Student: The target is a bacterial DsrE family protein, and its sequence is: MDTDQHFGLQVIICSGRGACERAVAGFGLALAAAASGTKVVILLTMHGAEWAIKTNGNQVDVPGFSSIAEYIDLIQNHGGRIELCATCLENACMLQGVGDGKRELRDGIHQVGLTNAATRTEHVPTVTF
The binder at the start, our first incumbent, is: PSEAERIILKIAKRFRKMREYLRERYESEGDDDDDDEDFEAFLEELEIALKILERMLKRAAKQ

Structure prediction before any mutation:
């Protein structure tokens, strides 16, 4: 059974590099949840798909917070799951205008369809950023 | 405190500072109507997140 029946919190991140403060808040909450033993899943969708790209988020974007890359590593080290809307990734890559094909995804990110997210929000507490 | 408690407290402290910053920006920019809905939404998101963090902290303190 690989459904999401055991998650205690879903954090949907819609905010990309144009709204770093919102994105960082979402990752920060997810880290706190994972560290506290809550089974957390992050869904990177819309502009939030940008954070799945290995070259994004490696600098501190918001003073007083860690880089998004560091949050992702810490979340994964605490057992958190990070999902990526595959369609949203395609749109994000095209909109950024990078034609050289140097887009590598971060390790451990699971690509999913939007049906998975829609089903999960019906029974898992969800916060969107 | 446990590792979990330290992480939760650190993140909650940063969220409270961010909330304060957003509230002050509202007050100083009083006629910036296009940004009000975005700030209001984010402030609501932070309040929800702080409540979740408080619940997590209470749980961690029992361990």
């Amino acid at each position: 059974m690989d459904t999401d029946q055991h998650f205690g919190l879903q954090v949907i991140i819609c905010s990309g590099r144009g709204a770093c403060e919102r994105a960082v808040a979402g990752f920060g909450l997810a880290l706190a949840a994972a560290a506290s033993g809550t089974k957390v899943v992050i869904l990177l969708t819309m502009h939030g798909a940008e954070w799945a790209i290995k070259t994004n988020g490696n600098q501190v974007d918001v003073p007083g917070f860690s880089s998004i890359a560091e949050y992702i590593d810490l979340i994964q080290n605490h057992g958190g799951r990070i999902e990526l809307c595959a369609t949203c990734l395609e749109n994000a890559c095209m909109l950024q205008g990078v034609g050289d094909g140097k887009r590598e995804l971060r390790d451990g990110i699971h690509q999913v369809g939007l049906t998975n997210a829609a089903t999960r929000t019906e029974h898992v507490p969800t916060v969107t950023f | 405190p446990s590792e979990a408690e330290r992480i939760i407290l650190k993140i909650a402290k940063r969220f409270r500072k961010m909330r304060e910053y957003l509230r002050e920006r509202y007050e100083s920019e009083g006629d910036d109507d296009d940004d009000d809905e975005d700030f209001e939404a984010f402030l609501e998101e932070l309040e929800i997140a702080l409540k979740i963090l408080e619940r997590m902290l209470k749980r961690a303190a029992k361990q």
Every structure and outcome we discuss is a computer prediction, not a laboratory measurement.

Student: Round one makes two substitutions near the start and middle of the binder's second helix: Asp38 to Glu and Glu45 to Trp. Is predicted binding to the target preserved, improved, or reduced?

Tutor: Reduced, by a wide margin, so the incumbent stays. Before the change, the binder's Glu45 forms a salt bridge with the target's Arg22 and packs against its Phe129, while Asp38 only grazes Arg22. With both substitutions, the model finds no reliable placement for the complex, so there are no new contacts to read. Trp is bulky and uncharged, so it cannot replace the salt bridge. That may contribute, though the pair was tested together.

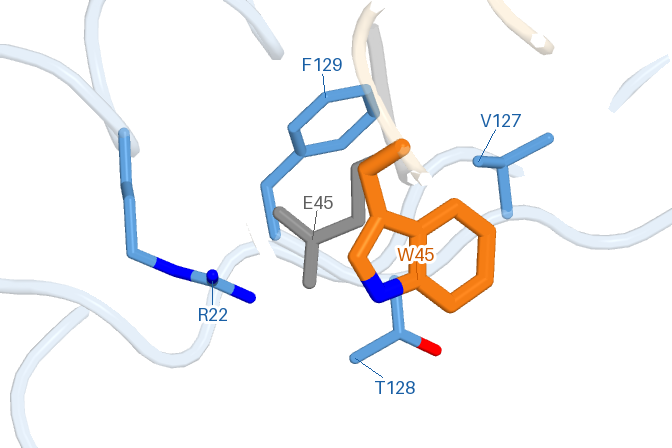
Glu45 to Trp in close-up, with the old side chain in gray, the new one in orange and target residues Arg22, Val127, Thr128 and Phe129 in blue. The close-ups each come from a single predicted structure, whose polar contacts are dashed; a bond that most other predictions lack is treated as absent in the text.

Student: Round two substitutes Ala4 to Met, near the start of helix 1, and Glu45 to Val. Up, down, or flat for predicted binding?

Tutor: Down, and steeply; the incumbent is unchanged. Met4 turns Ala4's light touch on the target's Ala35 and Ser36 into firmer packing on Ser36. Val45 still packs on Phe129 but has lost the salt bridge with Arg22, and the binder's Ile48 loses its contact with Val127. Val has no charge to offer Arg22, a likely part of the cost, but Met4 cannot be ruled out.

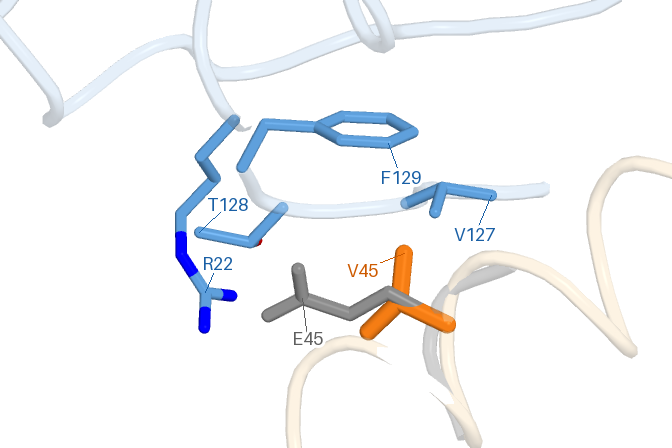
Glu45 to Val in close-up, with target residues Arg22, Val127, Thr128 and Phe129.

Student: Round three stays at the start of helix 1: Glu3 to Val and Ala4 to Asp. By prediction, is this variant an upgrade or a downgrade?

Tutor: A downgrade, a clear one, and it is not carried forward. Glu3 had a marginal contact with the target's His78, which Val3 gives up. Asp4 packs on Ala35 and hydrogen-bonds to His78, and the neighboring Ile8 now packs on Ala32 and Ser36. The contacts look richer, so they don't explain the loss.

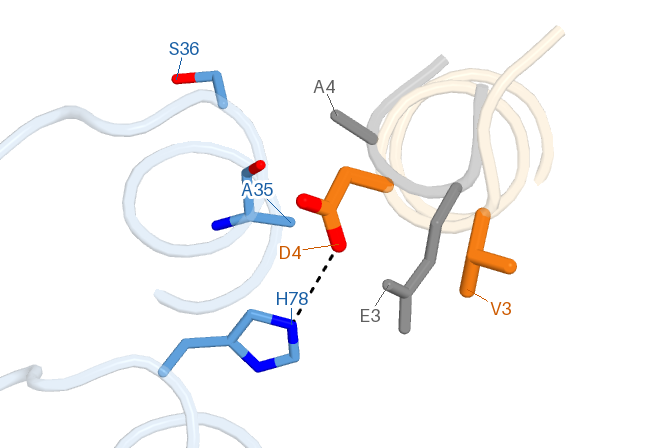
Ala4 to Asp and Glu3 to Val in close-up, with target residues Ala35, Ser36 and His78.

Student: Round four trims two hydrophobic residues: Ile11 to Val in helix 1 and Phe42 to Ile in helix 2. Would the model prefer this variant over the incumbent?

Tutor: No, the incumbent is predicted to bind far better, and it stays. Ile11 packs on the target's Gly28, Leu31 and Ala32; Phe42 covers Glu21, Arg22 and Ala25. With both substitutions the model no longer settles on a dependable pose. Each new side chain is smaller than the old one, so the likely problem is lost hydrophobic contact, but the round doesn't show which position matters more.

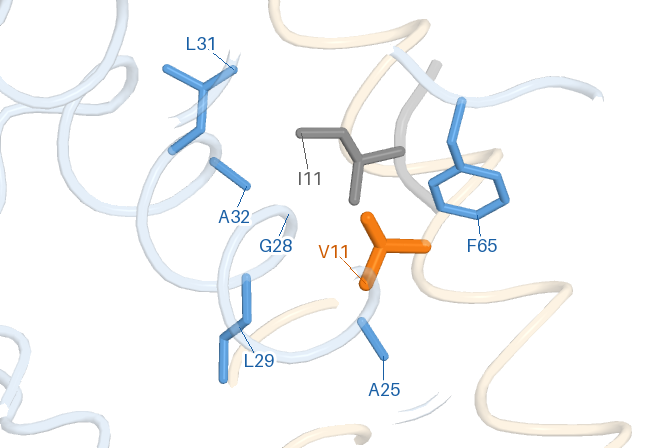
Ile11 to Val in close-up, with target residues Ala25, Gly28, Leu29, Leu31, Ala32 and Phe65.

Student: Round five changes Phe39 to Asp, early in helix 2, and Met56 to Leu, further along the same helix. Do the predictions say this improves or worsens binding?

Tutor: It improves it, so this variant becomes the incumbent. Residue 39 has no steady target contact before or after, and residue 56 packs on the target's Ala33 either way. The only gain is Ala4 packing on Ser36. The contacts hardly account for the improvement. One possibility is that a charged Asp simply suits an exposed position better than a greasy Phe, but the two substitutions weren't separated.

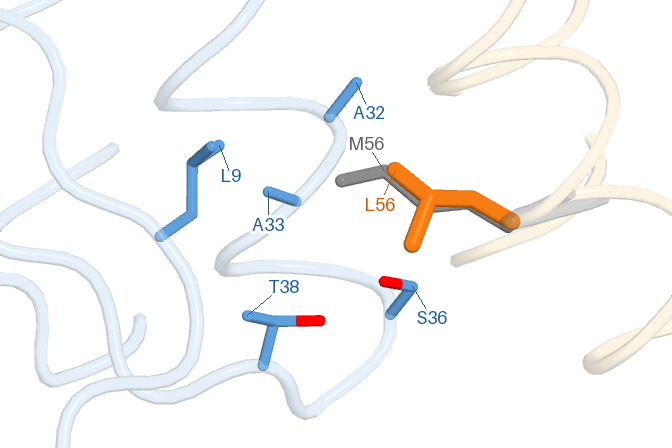
Met56 to Leu in close-up, with target residues Leu9, Ala32, Ala33, Ser36 and Thr38.

Student: Round six works on that new incumbent, with Ile8 to Met and Ile11 to Arg, both in helix 1. Does the binder bind better in the prediction?

Tutor: No, much worse, and the incumbent stays. Met8 firms up a slight contact with the target's Ala32 and Ser36. Arg11 still packs on Gly28 and Ala32, as Ile11 did, and adds a hydrogen bond to Tyr71. Ala4 loses its packing on Ser36. The extra hydrogen bond evidently doesn't rescue the design; placing a positive charge against a largely nonpolar patch is probably costly.

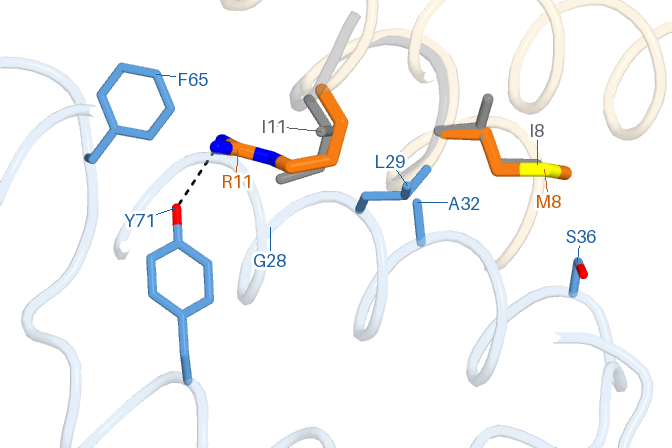
Ile11 to Arg and Ile8 to Met in close-up, with target residues Gly28, Leu29, Ala32, Ser36, Phe65 and Tyr71.

Student: Round seven has three substitutions: Arg14 to Asn in the middle of helix 1, and Glu45 to Asn and Glu54 to Asp in helix 2. Is predicted binding preserved, improved, or reduced?

Tutor: Preserved; it ranks about level, so the incumbent is kept. Asn14 does what Arg14 did: it hydrogen-bonds to the backbone of the target's Gly64 and packs on Gly64 and Phe65. Asn45 trades the Arg22 salt bridge and Phe129 packing for packing on Val127 and a hydrogen bond to the backbone of Thr128. Arg22 instead receives a hydrogen bond from Asp38's backbone, and Phe42 reaches Phe129. Residue 54 touches nothing steadily. The new polar contact may offset the lost salt bridge.

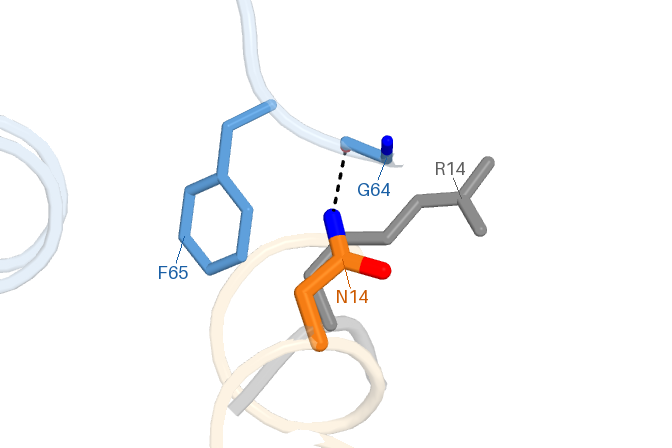
Arg14 to Asn in close-up, with target residues Gly64 and Phe65.

Student: Round eight: Glu3 to Lys and Phe15 to His in helix 1, plus Glu45 to His in helix 2. Up, down, or flat?

Tutor: Down, a large predicted drop, and the incumbent holds. Phe15 packs on the target's Ala25, Leu29 and Phe65. His15 keeps only Ala25, adding a hydrogen bond to its backbone. His45 hydrogen-bonds to the backbone of Thr128 but loses both Arg22 and Phe129, and Lys3 drops the faint contact with His78. His is more polar than Phe, so it probably suits the greasy pocket around residue 15 poorly, though three changes share the blame.

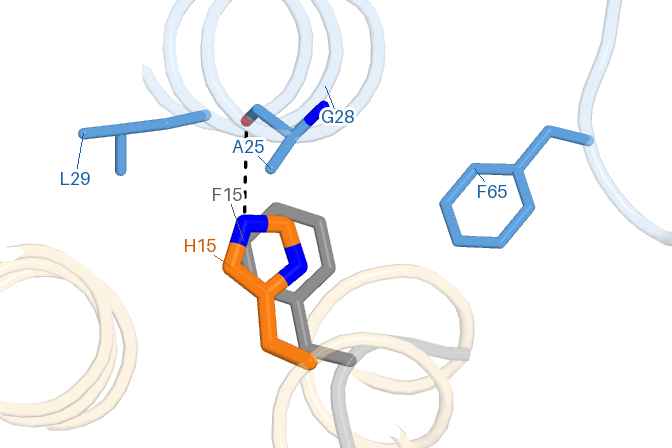
Phe15 to His in close-up, with target residues Ala25, Gly28, Leu29 and Phe65.

Student: Round nine alters three helix 2 positions facing the target: Phe42 to His, Ala49 to Tyr and Ile52 to Phe. Is that an upgrade or a downgrade in the prediction?

Tutor: A downgrade, and a severe one; nothing is carried forward. His42 loses all of Phe42's steady contacts with Glu21, Arg22 and Ala25. Tyr49 keeps Ala49's packing on Leu29 and adds Phe129, while Phe52 keeps Leu29 and adds Leu9. Yet Glu45 loses Phe129 and Ile48 loses Val127. The bulkier side chains may be crowding their neighbors, but the loss at residue 42 is an equally good suspect.

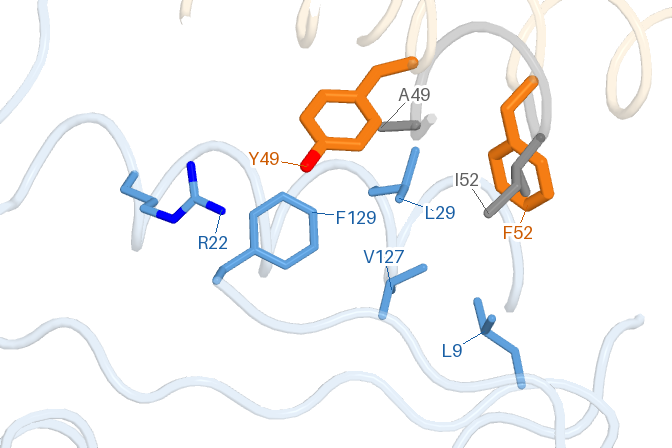
Ile52 to Phe and Ala49 to Tyr in close-up, with target residues Leu9, Arg22, Leu29, Val127 and Phe129.

Student: Round ten keeps to helix 1: Arg14 to Met, Tyr21 to Phe and Leu22 to Met. Would this variant be preferred over the incumbent?

Tutor: No, the incumbent is predicted to bind better, so it stays. Met14 still packs on the target's Phe65 but loses Gly64, including the hydrogen bond to its backbone. Tyr21 and Leu22 had only slight contact with Glu21, and their replacements have none that lasts. Met cannot make the hydrogen bond that Arg and Asn make here, which is a plausible reason for the drop.

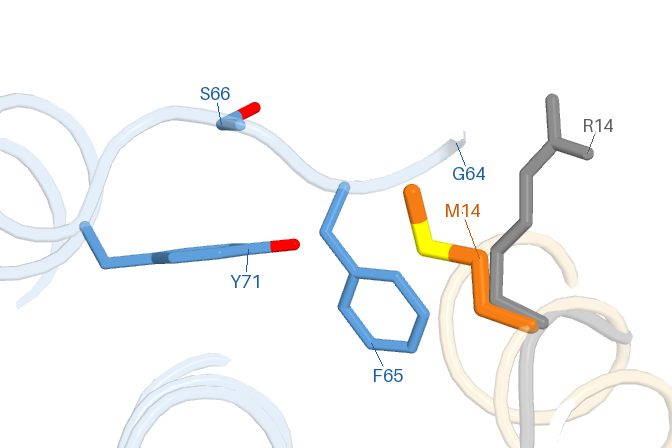
Arg14 to Met in close-up, with target residues Gly64, Phe65, Ser66 and Tyr71.

Student: Round eleven combines Phe15 to Leu and Leu22 to Val in helix 1 with Glu45 to Asn in helix 2. Do the predictions say this improves or worsens binding?

Tutor: It improves it, and this variant is the new incumbent. Leu15 keeps Ala25 and Phe65 but gives up Leu29, and Val22 loses a faint touch on Glu21. Asn45 packs on Val127 and Phe129 and hydrogen-bonds to the backbone of Thr128. The target's Arg22, no longer paired with residue 45, gains a salt bridge with the binder's Asp39 and a hydrogen bond from Asp38's backbone. Ile7 also reaches Ala32. This wider polar network may help, but Asn45 can't take sole credit: in round seven it came with a flat result.

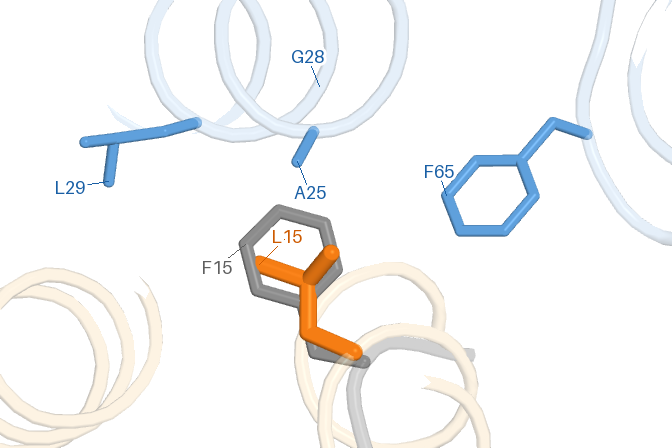
Phe15 to Leu in close-up, with target residues Ala25, Gly28, Leu29 and Phe65.

Student: Round twelve, from that incumbent: Met18 to Leu in helix 1 and Asp34 to Glu in the loop between the helices. Does the binder bind better in the prediction?

Tutor: No, about the same, so the incumbent stays. Leu18 packs on the target's Glu21 and Phe65 just as Met18 does, and residue 34 has no steady contact in either form. Both substitutions preserve the character of the side chain, which fits a flat result.

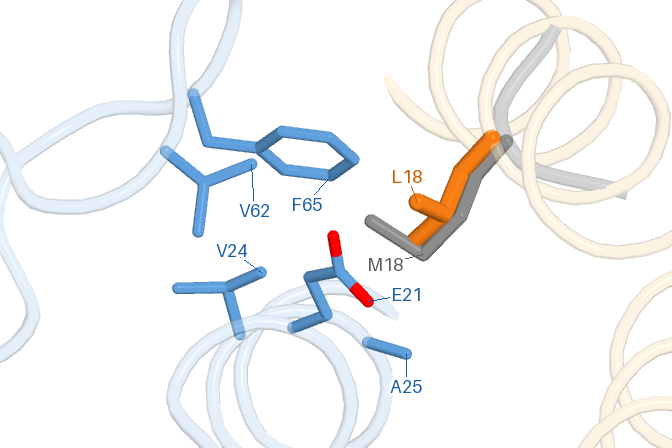
Met18 to Leu in close-up, with target residues Glu21, Val24, Ala25, Val62 and Phe65.

Student: Round thirteen places Pro at Ile7, early in helix 1, and His at Leu53 in helix 2. Is predicted binding preserved, improved, or reduced?

Tutor: Reduced, and heavily; the incumbent is unchanged. Ile7 packs on the target's Leu31, Ala32 and Ala35, whereas Pro7 holds only Ala35. His53 keeps Leu29 and adds Ala32. Nearby, Ile8 gains Ser36 and Ile11 gains Leu31, while Ala4 loses Ser36. Pro tends to disrupt helices, so it is the likelier culprit, though His53 was never tested apart from it.

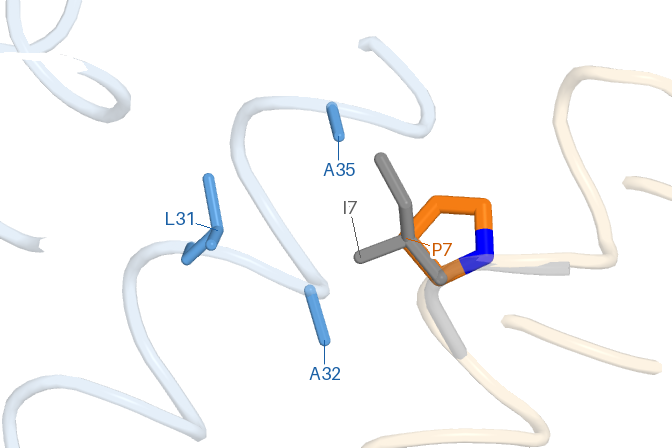
Ile7 to Pro in close-up, with target residues Leu31, Ala32 and Ala35.

Student: Round fourteen: Tyr21 to Trp in helix 1, with Asn45 to Thr and Ile52 to Thr in helix 2. Up, down, or flat?

Tutor: Flat in the prediction, and the incumbent is retained. Trp21 packs on the target's Glu21, which Tyr21 only brushed. Thr45 keeps Phe129 but loses Val127 and the hydrogen bond to Thr128's backbone. Thr52 still packs on Leu29, and Phe42 loses Phe129. Gains and losses may cancel here, so no single substitution can be called neutral with confidence.

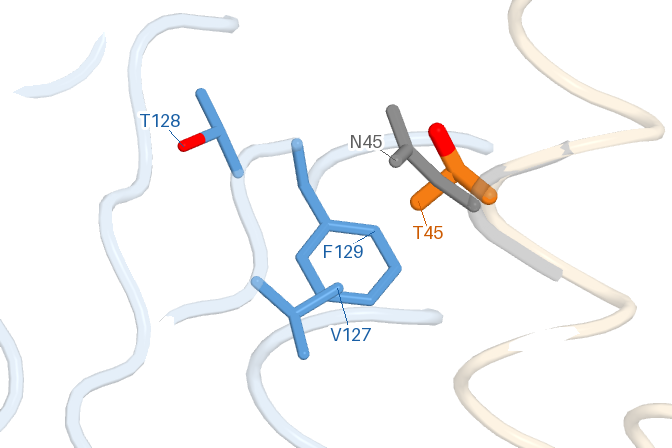
Asn45 to Thr in close-up, with target residues Val127, Thr128 and Phe129.

Student: Round fifteen tries Arg14 to Asn again, now with Lys51 to Arg and Ala61 to Leu in helix 2. Upgrade or downgrade?

Tutor: Neither; the model sees a sideways move, and the incumbent stays. Asn14 again reproduces Arg14's hydrogen bond to the backbone of Gly64 and its packing on Gly64 and Phe65. Residues 51 and 61 make no steady target contact before or after. With the interface essentially unchanged, a level result is unsurprising.

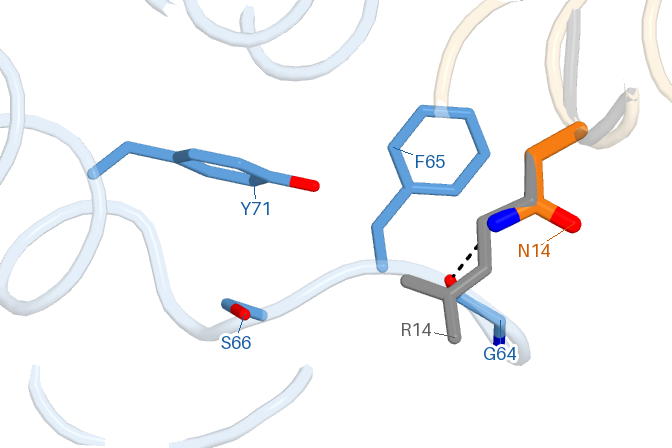
Arg14 to Asn in close-up, with target residues Gly64, Phe65, Ser66 and Tyr71.

Student: Round sixteen substitutes Glu3 to Trp and Ile8 to Arg in helix 1, and Ile48 to Ala in helix 2. Would the model prefer it over the incumbent?

Tutor: No, the incumbent is predicted to bind better and is kept. Trp3 packs on the target's Ala35 and His78, and Arg8 hydrogen-bonds to Ser36, where Ile8 made only light contact. Ala48 still packs on Val127. But Ala4 shifts from Ser36 to Ala35, and Ile7 loses both Ala32 and Ala35. The bulky new residues may be displacing Ile7, an inference the round can't confirm.

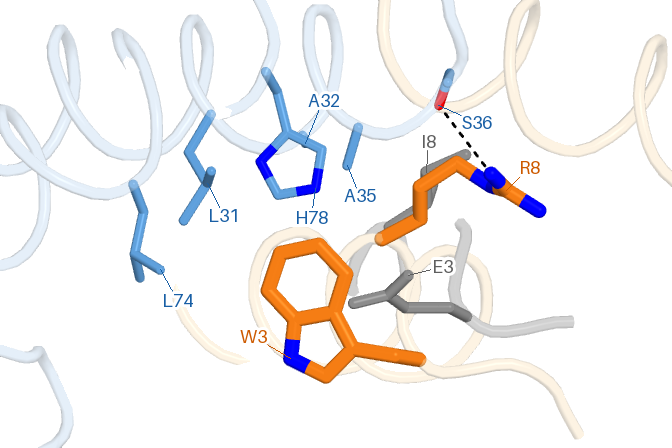
Glu3 to Trp and Ile8 to Arg in close-up, with target residues Leu31, Ala32, Ala35, Ser36, Leu74 and His78.

Student: Round seventeen: Arg25 to Ala, toward the end of helix 1, and Ala49 to Val in helix 2. Do the predictions say this improves or worsens binding?

Tutor: It worsens it, by a lot, so the incumbent stands. Arg25 forms a salt bridge with the target's Glu21, and Ala25 makes no steady contact at all. Val49 keeps Leu29 and adds Phe129. Elsewhere, Ile11 gains Leu31, but Ala4 loses Ser36, Ile7 loses Ala32 and Phe42 loses Phe129. Losing the opposite-charge pair is a likely cause, though the bulkier Val49 may share it.

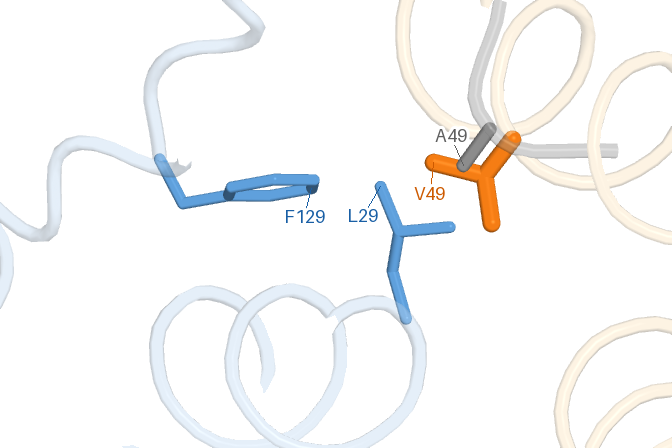
Ala49 to Val in close-up, with target residues Leu29 and Phe129.

Student: Round eighteen substitutes three helix 1 residues: Ile11 to Tyr, Arg14 to Thr and Leu15 to Tyr. Does the binder bind better in the prediction?

Tutor: No, worse, and the incumbent is kept. Tyr11 retains Ile11's packing on the target's Gly28, Ala32 and Tyr71 and adds a hydrogen bond to Tyr71. Tyr15 packs on Ala25, Leu29 and Phe65 and hydrogen-bonds to the backbone of Ala25 and Leu29. Thr14, however, loses the hydrogen bond to Gly64's backbone. Ile7 also loses Leu31, Met18 loses Glu21 and Asn45 loses Val127. Two larger side chains may be pushing the helix off its best fit.

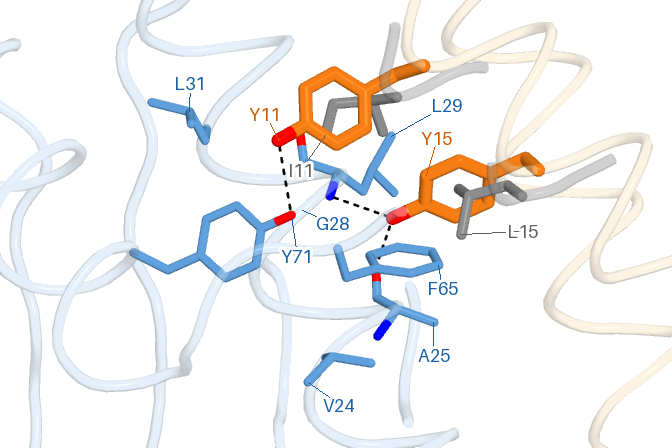
Ile11 to Tyr and Leu15 to Tyr in close-up, with target residues Val24, Ala25, Gly28, Leu29, Leu31, Phe65 and Tyr71.

Student: So which design finishes best, and how does it differ from the start?

Tutor: The round eleven variant, predicted to bind far better than the starting design. It carries Phe15 to Leu, Leu22 to Val, Phe39 to Asp, Glu45 to Asn and Met56 to Leu. Its sequence is: PSEAERIILKIAKRLRKMREYVRERYESEGDDDDDDEDDEAFLENLEIALKILERLLKRAAKQ

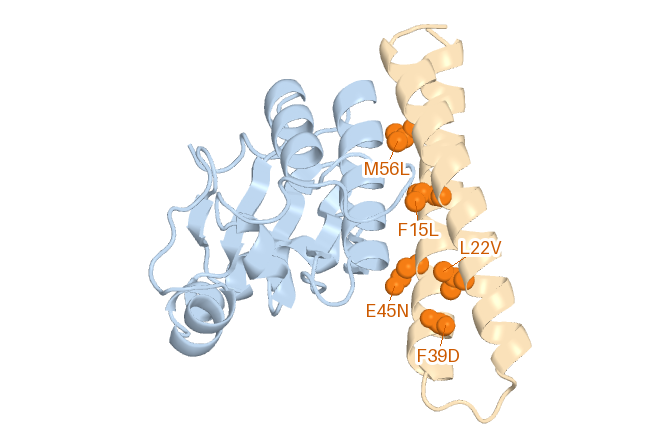
The whole final complex, with the target in pale blue, the binder in pale orange and the side chains that differ from the start as orange spheres.

Student: What does this target want from a binder, then?

Tutor: The predictions favor a nonpolar core with polar contacts around it. In helix 1, Ile7 and Ile11 lie against the target's helices, and every replacement tried at either one came with a loss. Residue 15 favors a nonpolar side chain: Leu is in the best design, while His and Tyr came with losses. Met or Leu serves at residue 18. In helix 2, Phe42 looks valuable, since both Ile and His there accompanied large drops, and Leu53 and Leu56 complete the nonpolar face.

Around that core, residue 14 should reach Gly64's backbone: Arg and Asn both do, while Met and Thr lose that bond and came with losses. Residue 45 favors a modest polar side chain such as Asn, with Thr apparently tolerated; Trp, Val and His all appeared in large drops. Acidic residues at 38 and 39 sit well beside the target's Arg22, and Arg25 pairs with its Glu21.

What to avoid is Pro within helix 1, charge at residue 11, and probably bulk at residues 4 and 49, where Ala is small enough to fit. Most of these lessons come from substitutions made together, so they are leads to test one at a time. An added contact is no guarantee either: several variants gained hydrogen bonds or packing and were still predicted to bind worse.